Side chains at a nanobody's interface with CopZ

The surface this nanobody covers on CopZ, a copper chaperone from Flavobacteriaceae, is a set of strands with exposed hydrophobic side chains, bordered by a helix bearing glutamates. Every structure and outcome here comes from computation, not measurement.

The target sequence is MIKLKVLTIFSTILVTFSMFSQDKNKNASFKVQGNCSMCESRIEKAAIKTKGVKFASWNSNTKTFEMIFNENMCTIADVKKAIVKAGHDVDSLSADIKVYEKLPPCCQYRDPKSMEMDHH

The starting nanobody is QLQLVESGGGLVQAGGSMRLSCAASGFTSDNVMGWHRQAPGKQRELVAKIARRGTFYDDSVKGRFTISRDNTKNTVYLQMNSLKVEDTAVYYCAAQYPTGATIDTYWGQGTQVTVSS

Structure prediction before any mutation:
Amino acid sequence: MIKLKVLTIFSTILVTFSMFSQDKNKNASFKVQGNCSMCESRIEKAAIKTKGVKFASWNSNTKTFEMIFNENMCTIADVKKAIVKAGHDVDSLSADIKVYEKLPPCCQYRDPKSMEMDHH
Amino acid sequence: QLQLVESGGGLVQAGGSMRLSCAASGFTSDNVMGWHRQAPGKQRELVAKIARRGTFYDDSVKGRFTISRDNTKNTVYLQMNSLKVEDTAVYYCAAQYPTGATIDTYWGQGTQVTVSS
């Protein structure tokens, strides 16, 4: 009885080890605040400059950011920090007011009047 | 009605070409779209993506596959050239769609591509 239980434990352990593969093309998506096409360029460039990010797209209509990245080279948090450092709020993370205030007026998404300046 | 319908799959000889189509009712160029594939016994893997401002290709298909979009037809294409036996898989169209505060992924039914030696 004891020998049979030991064999079962070894079989279970072997199955679990087969799942250690890391995804070099990981998808992630999250909300990013911004107004217009200049915000798209700024957000996407900040993300792409992060080592390991292979693709970045931000939609100004939905405020939705999507990327593909190598999770061995960077984390979602690394990319969020880069976007926030560029002046754009991410989820509950707020950009530094001094950085935000230097954005072009049409990109100052915290001010409702900035939407009146949106590019078509 | 949001719907993705793939077509164009079938049997092709190695070295040949094939074009997949994805009719994407209810989607626009503001929706990131792409192609994934799943070979027997393997995980579904990303092949290519297209957004308003760029494209992405997995390294295994770069230089052989081209993703494109015709916004007037709401259709996304995958042109596959220099096909290899290892390209044999079910190919799925996918699209990201914002639903209020969330981002949903829509999938087509898949189309079989079989590359014979």

Target F55 and I68 lie on the strands, along with E66, which pairs with binder K49. The target helix carries E40, E44 and I48. All substitutions are in the binder.

1. V32 in CDR1 rests against target F55 and E66, F56 in CDR2 against K54, F55 and I68, and P98 in CDR3 against T62. What do V32T, F56Y and P98E together do to binding? They greatly impair predicted binding. No reliable complex emerges, and the blame cannot be pinned on any single substitution.

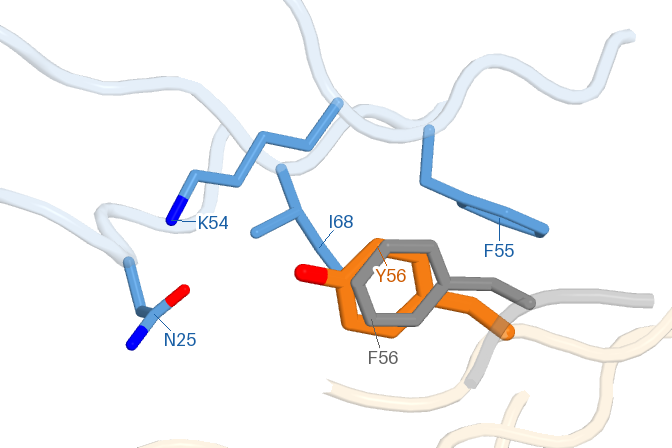
F56Y is shown near target N25, K54, F55 and I68, with the old side chain gray, the new one orange and target residues blue. Here and below, any dashes link polar atoms that lie close in one sampled model; the text counts only contacts that most of the models share.

2. Does F56I alone, replacing the ring that lies against target K54, F55 and I68, reduce affinity? Yes, predicted affinity falls sharply, and the mutant cannot be placed with confidence. Isoleucine is also hydrophobic, so this patch probably needs the breadth of a flat ring.

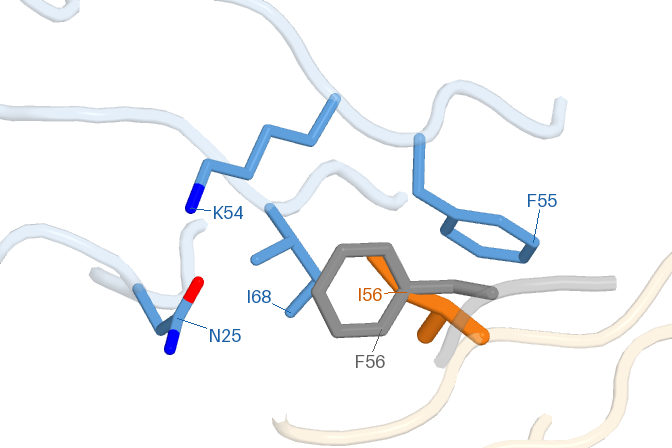
F56I is shown near target N25, K54, F55 and I68.

3. D30 in CDR1 hydrogen bonds to target N61 and makes a backbone hydrogen bond with N59. What would you expect from D30T? Expect roughly unchanged binding. Threonine keeps no lasting contact. Binder V32 and Q96 leave target E66, and binder L46 leaves I68, while binder K49 gains target F55. The aspartate seems dispensable.

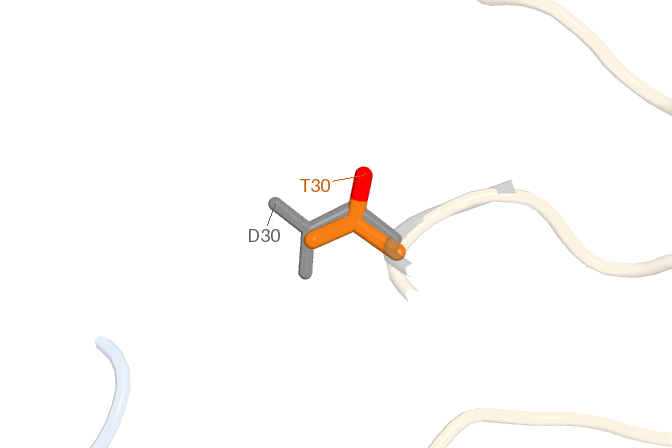
D30T is shown with the old binder laid onto the new pose and no target residue close enough to draw.

4. Binder V32 contacts target F55 and E66, while in CDR2, G54 grazes F55 and D58 hydrogen bonds to target N25. Would V32P, G54N and D58T make the nanobody bind any differently? Yes, it is predicted to bind more strongly, and this mutant replaces the start as the best design so far. P32 keeps E66 and T58 keeps N25, while N54 lies against F55 and hydrogen bonds to the backbone of target A56. Binder K49 also reaches F55, and binder R53 adds a salt bridge to E40. Filling the space at position 54 may help, but this mutant cannot separate the substitutions.

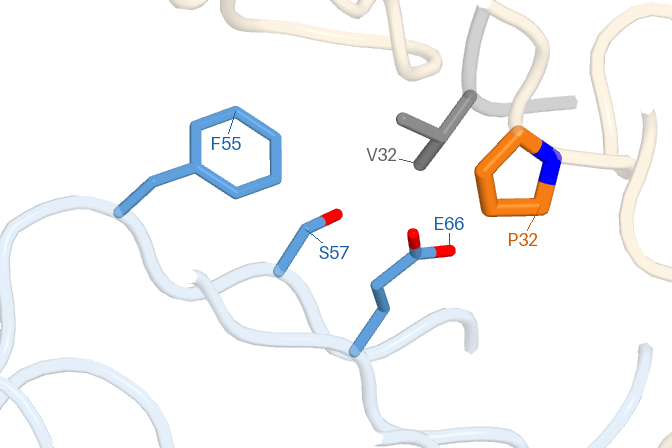
V32P is shown near target F55, S57 and E66.

5. In CDR2, R52 forms a salt bridge with target E40, and R53 with E40 and E44. I103 in CDR3 touches target S29, F30 and T64. How does binding fare with R52G, R53K and I103L? Predicted binding is about unchanged. G52 only brushes target S57, and K53 has no stable partner. L103 contacts target S29, T64 and E66 and makes a backbone hydrogen bond with S29, while binder N54 gains a hydrogen bond to E44. Either the salt bridges matter little or the new contacts offset their loss.

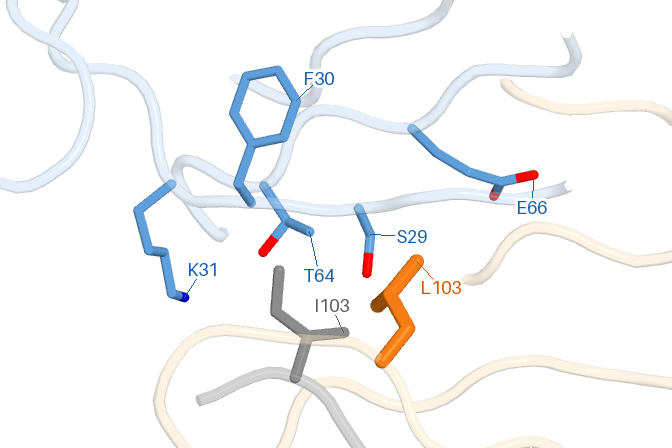
I103L is shown near target S29, F30, K31, T64 and E66.

6. A101 in CDR3 just reaches target K31. Does A101W reduce affinity? No, computed affinity stays about where it is. Tryptophan finds no consistent contact, so its bulk probably sits outside the interface.

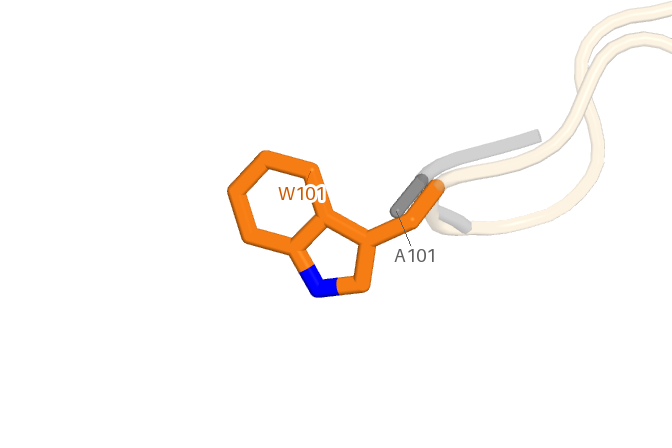
A101W is shown with no target residue close enough to draw.

7. Binder N54 touches target F55 and hydrogen bonds to the A56 backbone. What should we expect from N54S? Expect much the same binding. Serine keeps the F55 contact without the hydrogen bond, which suggests that the bond is not essential.

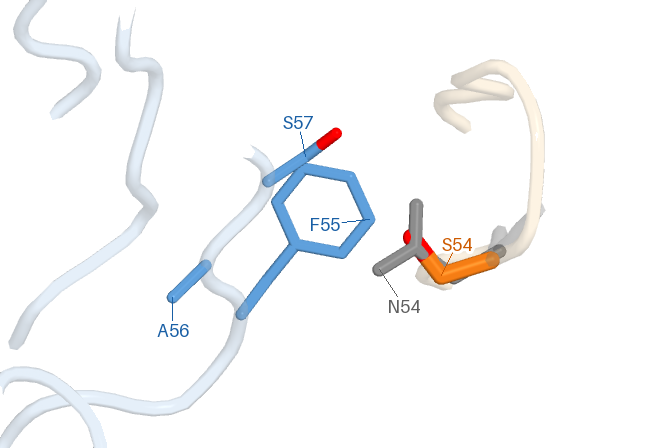
N54S is shown near target F55, A56 and S57.

8. Binder R52 pairs with target E40, N54 meets F55 and A56, and P98 rests on T62. Would R52G, N54G and P98A together change binding? Yes, it is predicted to be far weaker, with no dependable arrangement of the complex. Trimming these side chains plausibly removes too much contact, although R52G is tolerated in different company in mutant 5.

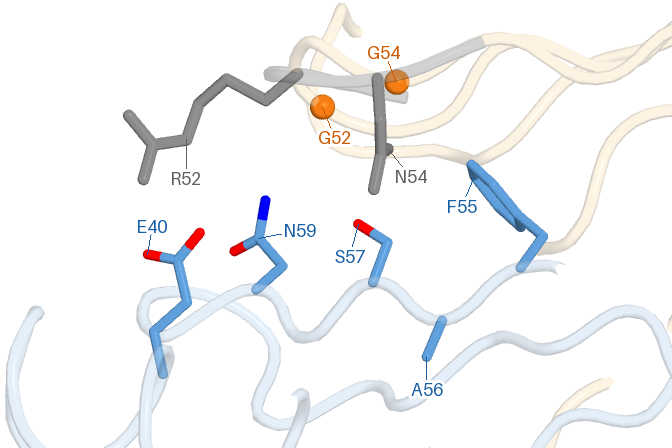
N54G and R52G are shown near target E40, F55, A56, S57 and N59.

9. A51 in CDR2 lightly touches target F55 and S57. How would you characterise the effect of A51M? Modelled binding is impaired. Methionine reaches target S57, W58 and N59, and binder P32 and I103 gain target T64 and K31, respectively. However, binder R53 loses its salt bridge to E44, and N54 its hydrogen bond to A56. The longer side chain probably nudges CDR2 out of a better fit.

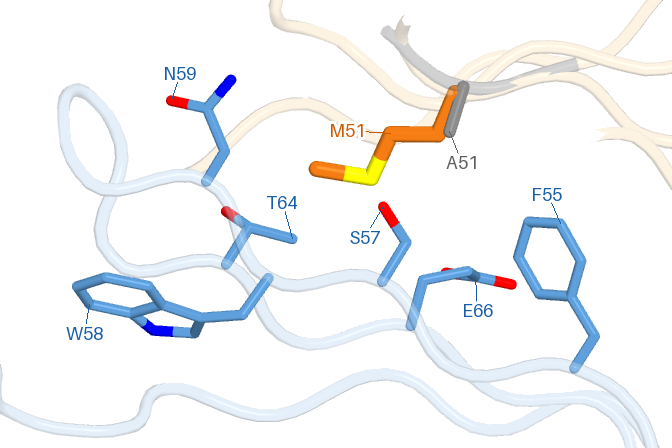
A51M is shown near target F55, S57, W58, N59, T64 and E66.

10. Does A51G, which removes the methyl group beside target F55 and S57, reduce affinity? No, it raises predicted affinity, and the mutant becomes the best design so far. G51 still only skims F55, but binder R53 now contacts target S41. Glycine may give the loop the room or flexibility to settle against the helix.

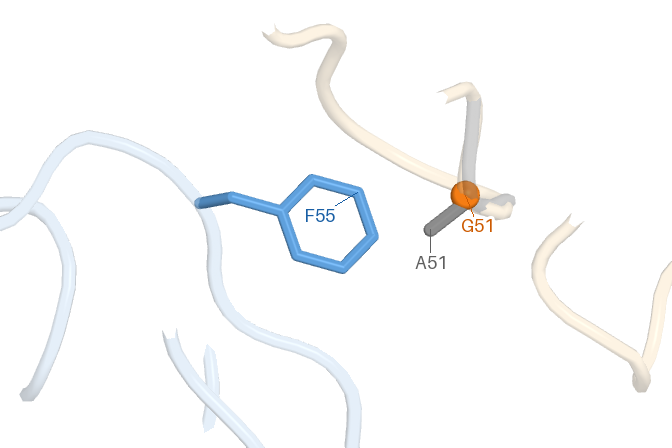
A51G is shown near target F55, with the old binder laid onto the new pose.

11. Binder N54 now lies against target I48 as well as F55, still bonded to the A56 backbone. What would you expect from N54G alone? Expect much weaker binding, with no trustworthy placement on the target. A side chain here seems to anchor the loop between helix and strand. The starting nanobody does dock with G54, so the size of the penalty probably depends on other residues, perhaps the new G51.

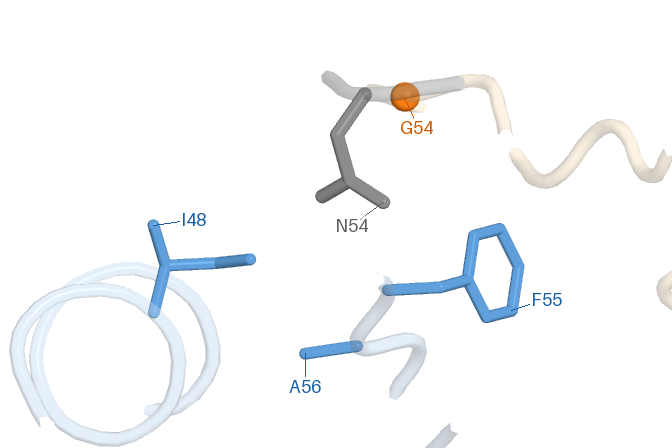
N54G is shown near target I48, F55 and A56.

12. In the best design so far, binder D30 sits near target E40, another negative charge. Would D30N make any difference to binding? Essentially none is predicted. Asparagine removes the charge but has no regular partner, so any repulsion is probably minor.

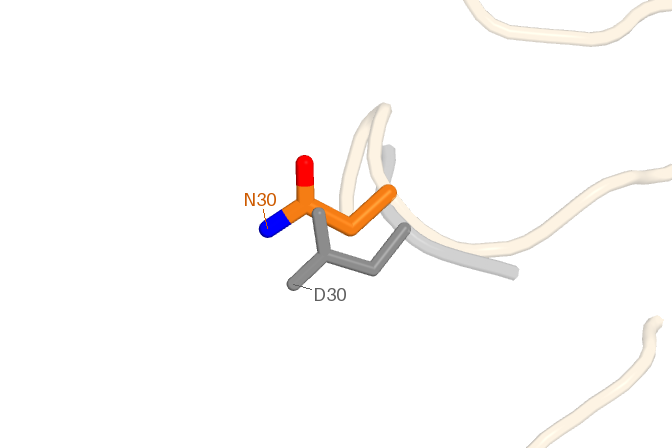
D30N is shown with no target residue close enough to draw.

13. Binder G51 grazes target F55, R52 pairs with E40, and G100 in CDR3 makes a backbone hydrogen bond with T64. What becomes of binding with G51L, R52Y and G100K? It is severely impaired in the prediction, which yields no convincing complex. Crowding at position 51 would agree with A51M, but either of the other substitutions could contribute.

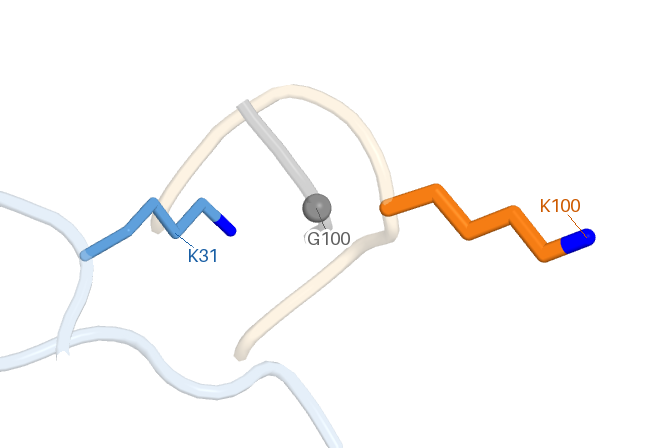
G100K is shown near target K31, with the mutant laid onto the earlier design's pose.

14. Does N54L, replacing the amide that touches target I48 and F55 and bonds to A56, lower affinity? No, modelled affinity holds about level. Leucine rests against I48, F55 and A56, while binder P32 gains target E66 and binder R53 loses its salt bridge to E44. Hydrophobic contact may make up for the lost polar interactions.

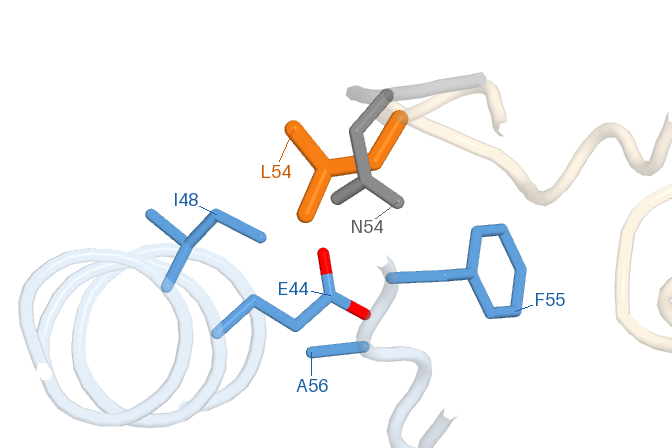
N54L is shown near target E44, I48, F55 and A56.

15. Binder G51 borders target F55, N54 meets I48, F55 and A56, and G100 bonds to T64. What should we expect from G51M, N54I and G100D? Expect far weaker binding. The placement is too uncertain for contacts to explain why. Methionine at position 51 is a suspect, given mutant 9, but the other substitutions are not tested alone.

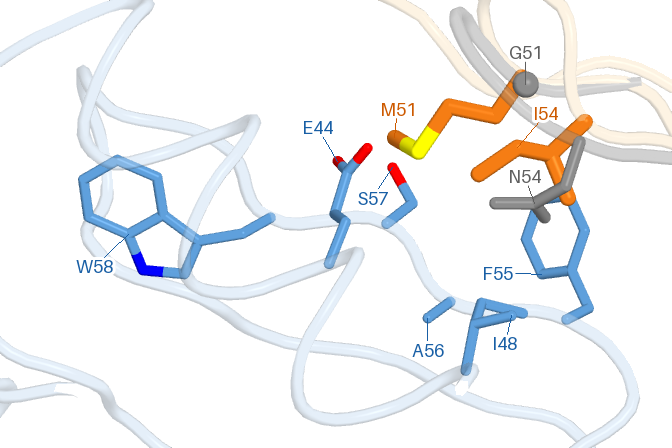
N54I and G51M are shown near target E44, I48, F55, A56, S57 and W58, with the mutant laid onto the earlier design's pose.

16. Would N54F, putting a ring where asparagine contacts target I48, F55 and the A56 backbone, make the nanobody bind differently? Yes, more strongly by prediction, and the substitution is kept. F54 gives up the hydrogen bond and lies against target E44, I48 and F55. Binder P32 gains target E66, and binder I103 gains S29. The broad ring probably fills the space between helix and strand better than serine, asparagine or leucine.

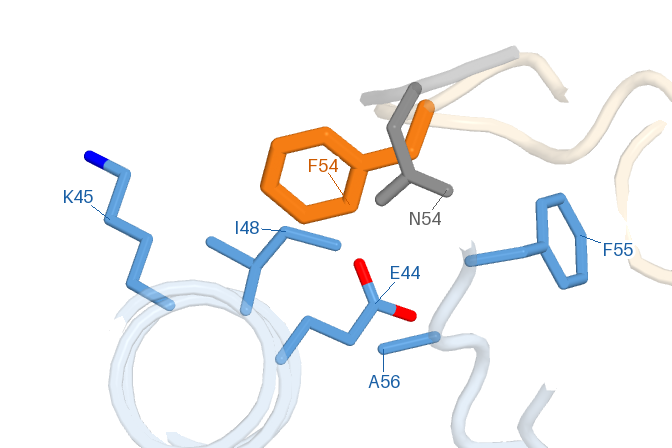
N54F is shown near target E44, K45, I48, F55 and A56.

The best design overall carries V32P, A51G, G54F and D58T relative to the start. It is predicted to bind far better, with a confidently modelled interface.

Its sequence is QLQLVESGGGLVQAGGSMRLSCAASGFTSDNPMGWHRQAPGKQRELVAKIGRRFTFYTDSVKGRFTISRDNTKNTVYLQMNSLKVEDTAVYYCAAQYPTGATIDTYWGQGTQVTVSS

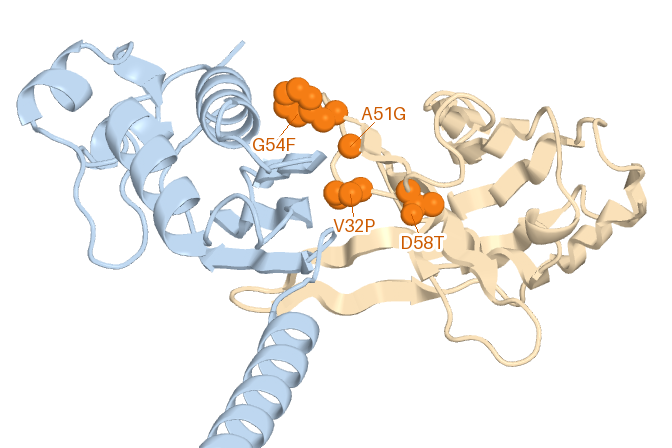
The whole final complex is shown with the target pale blue, the binder pale orange and side chains that differ from the start as orange spheres.

So what does this target want from a binder? The predictions favor aromatic rings in CDR2 around target F55, with binder F54 reaching toward I48 and binder F56 toward I68. At nearby position 51 they favor glycine over alanine, and alanine over methionine.

Around that core, the favored design sets binder P32 and K49 against target F55 and E66, and lays P98, G100 and I103 of CDR3 near target T64. Binder R52 and R53 pair with target E40 and E44, though one mutant does about as well without those salt bridges. None of these surrounding residues has its contribution isolated, while binder positions 30 and 101 tolerate the substitutions tried.

The predictions argue against bulk at binder position 51, against returning to glycine at 54, and against trading the ring at 56 for isoleucine.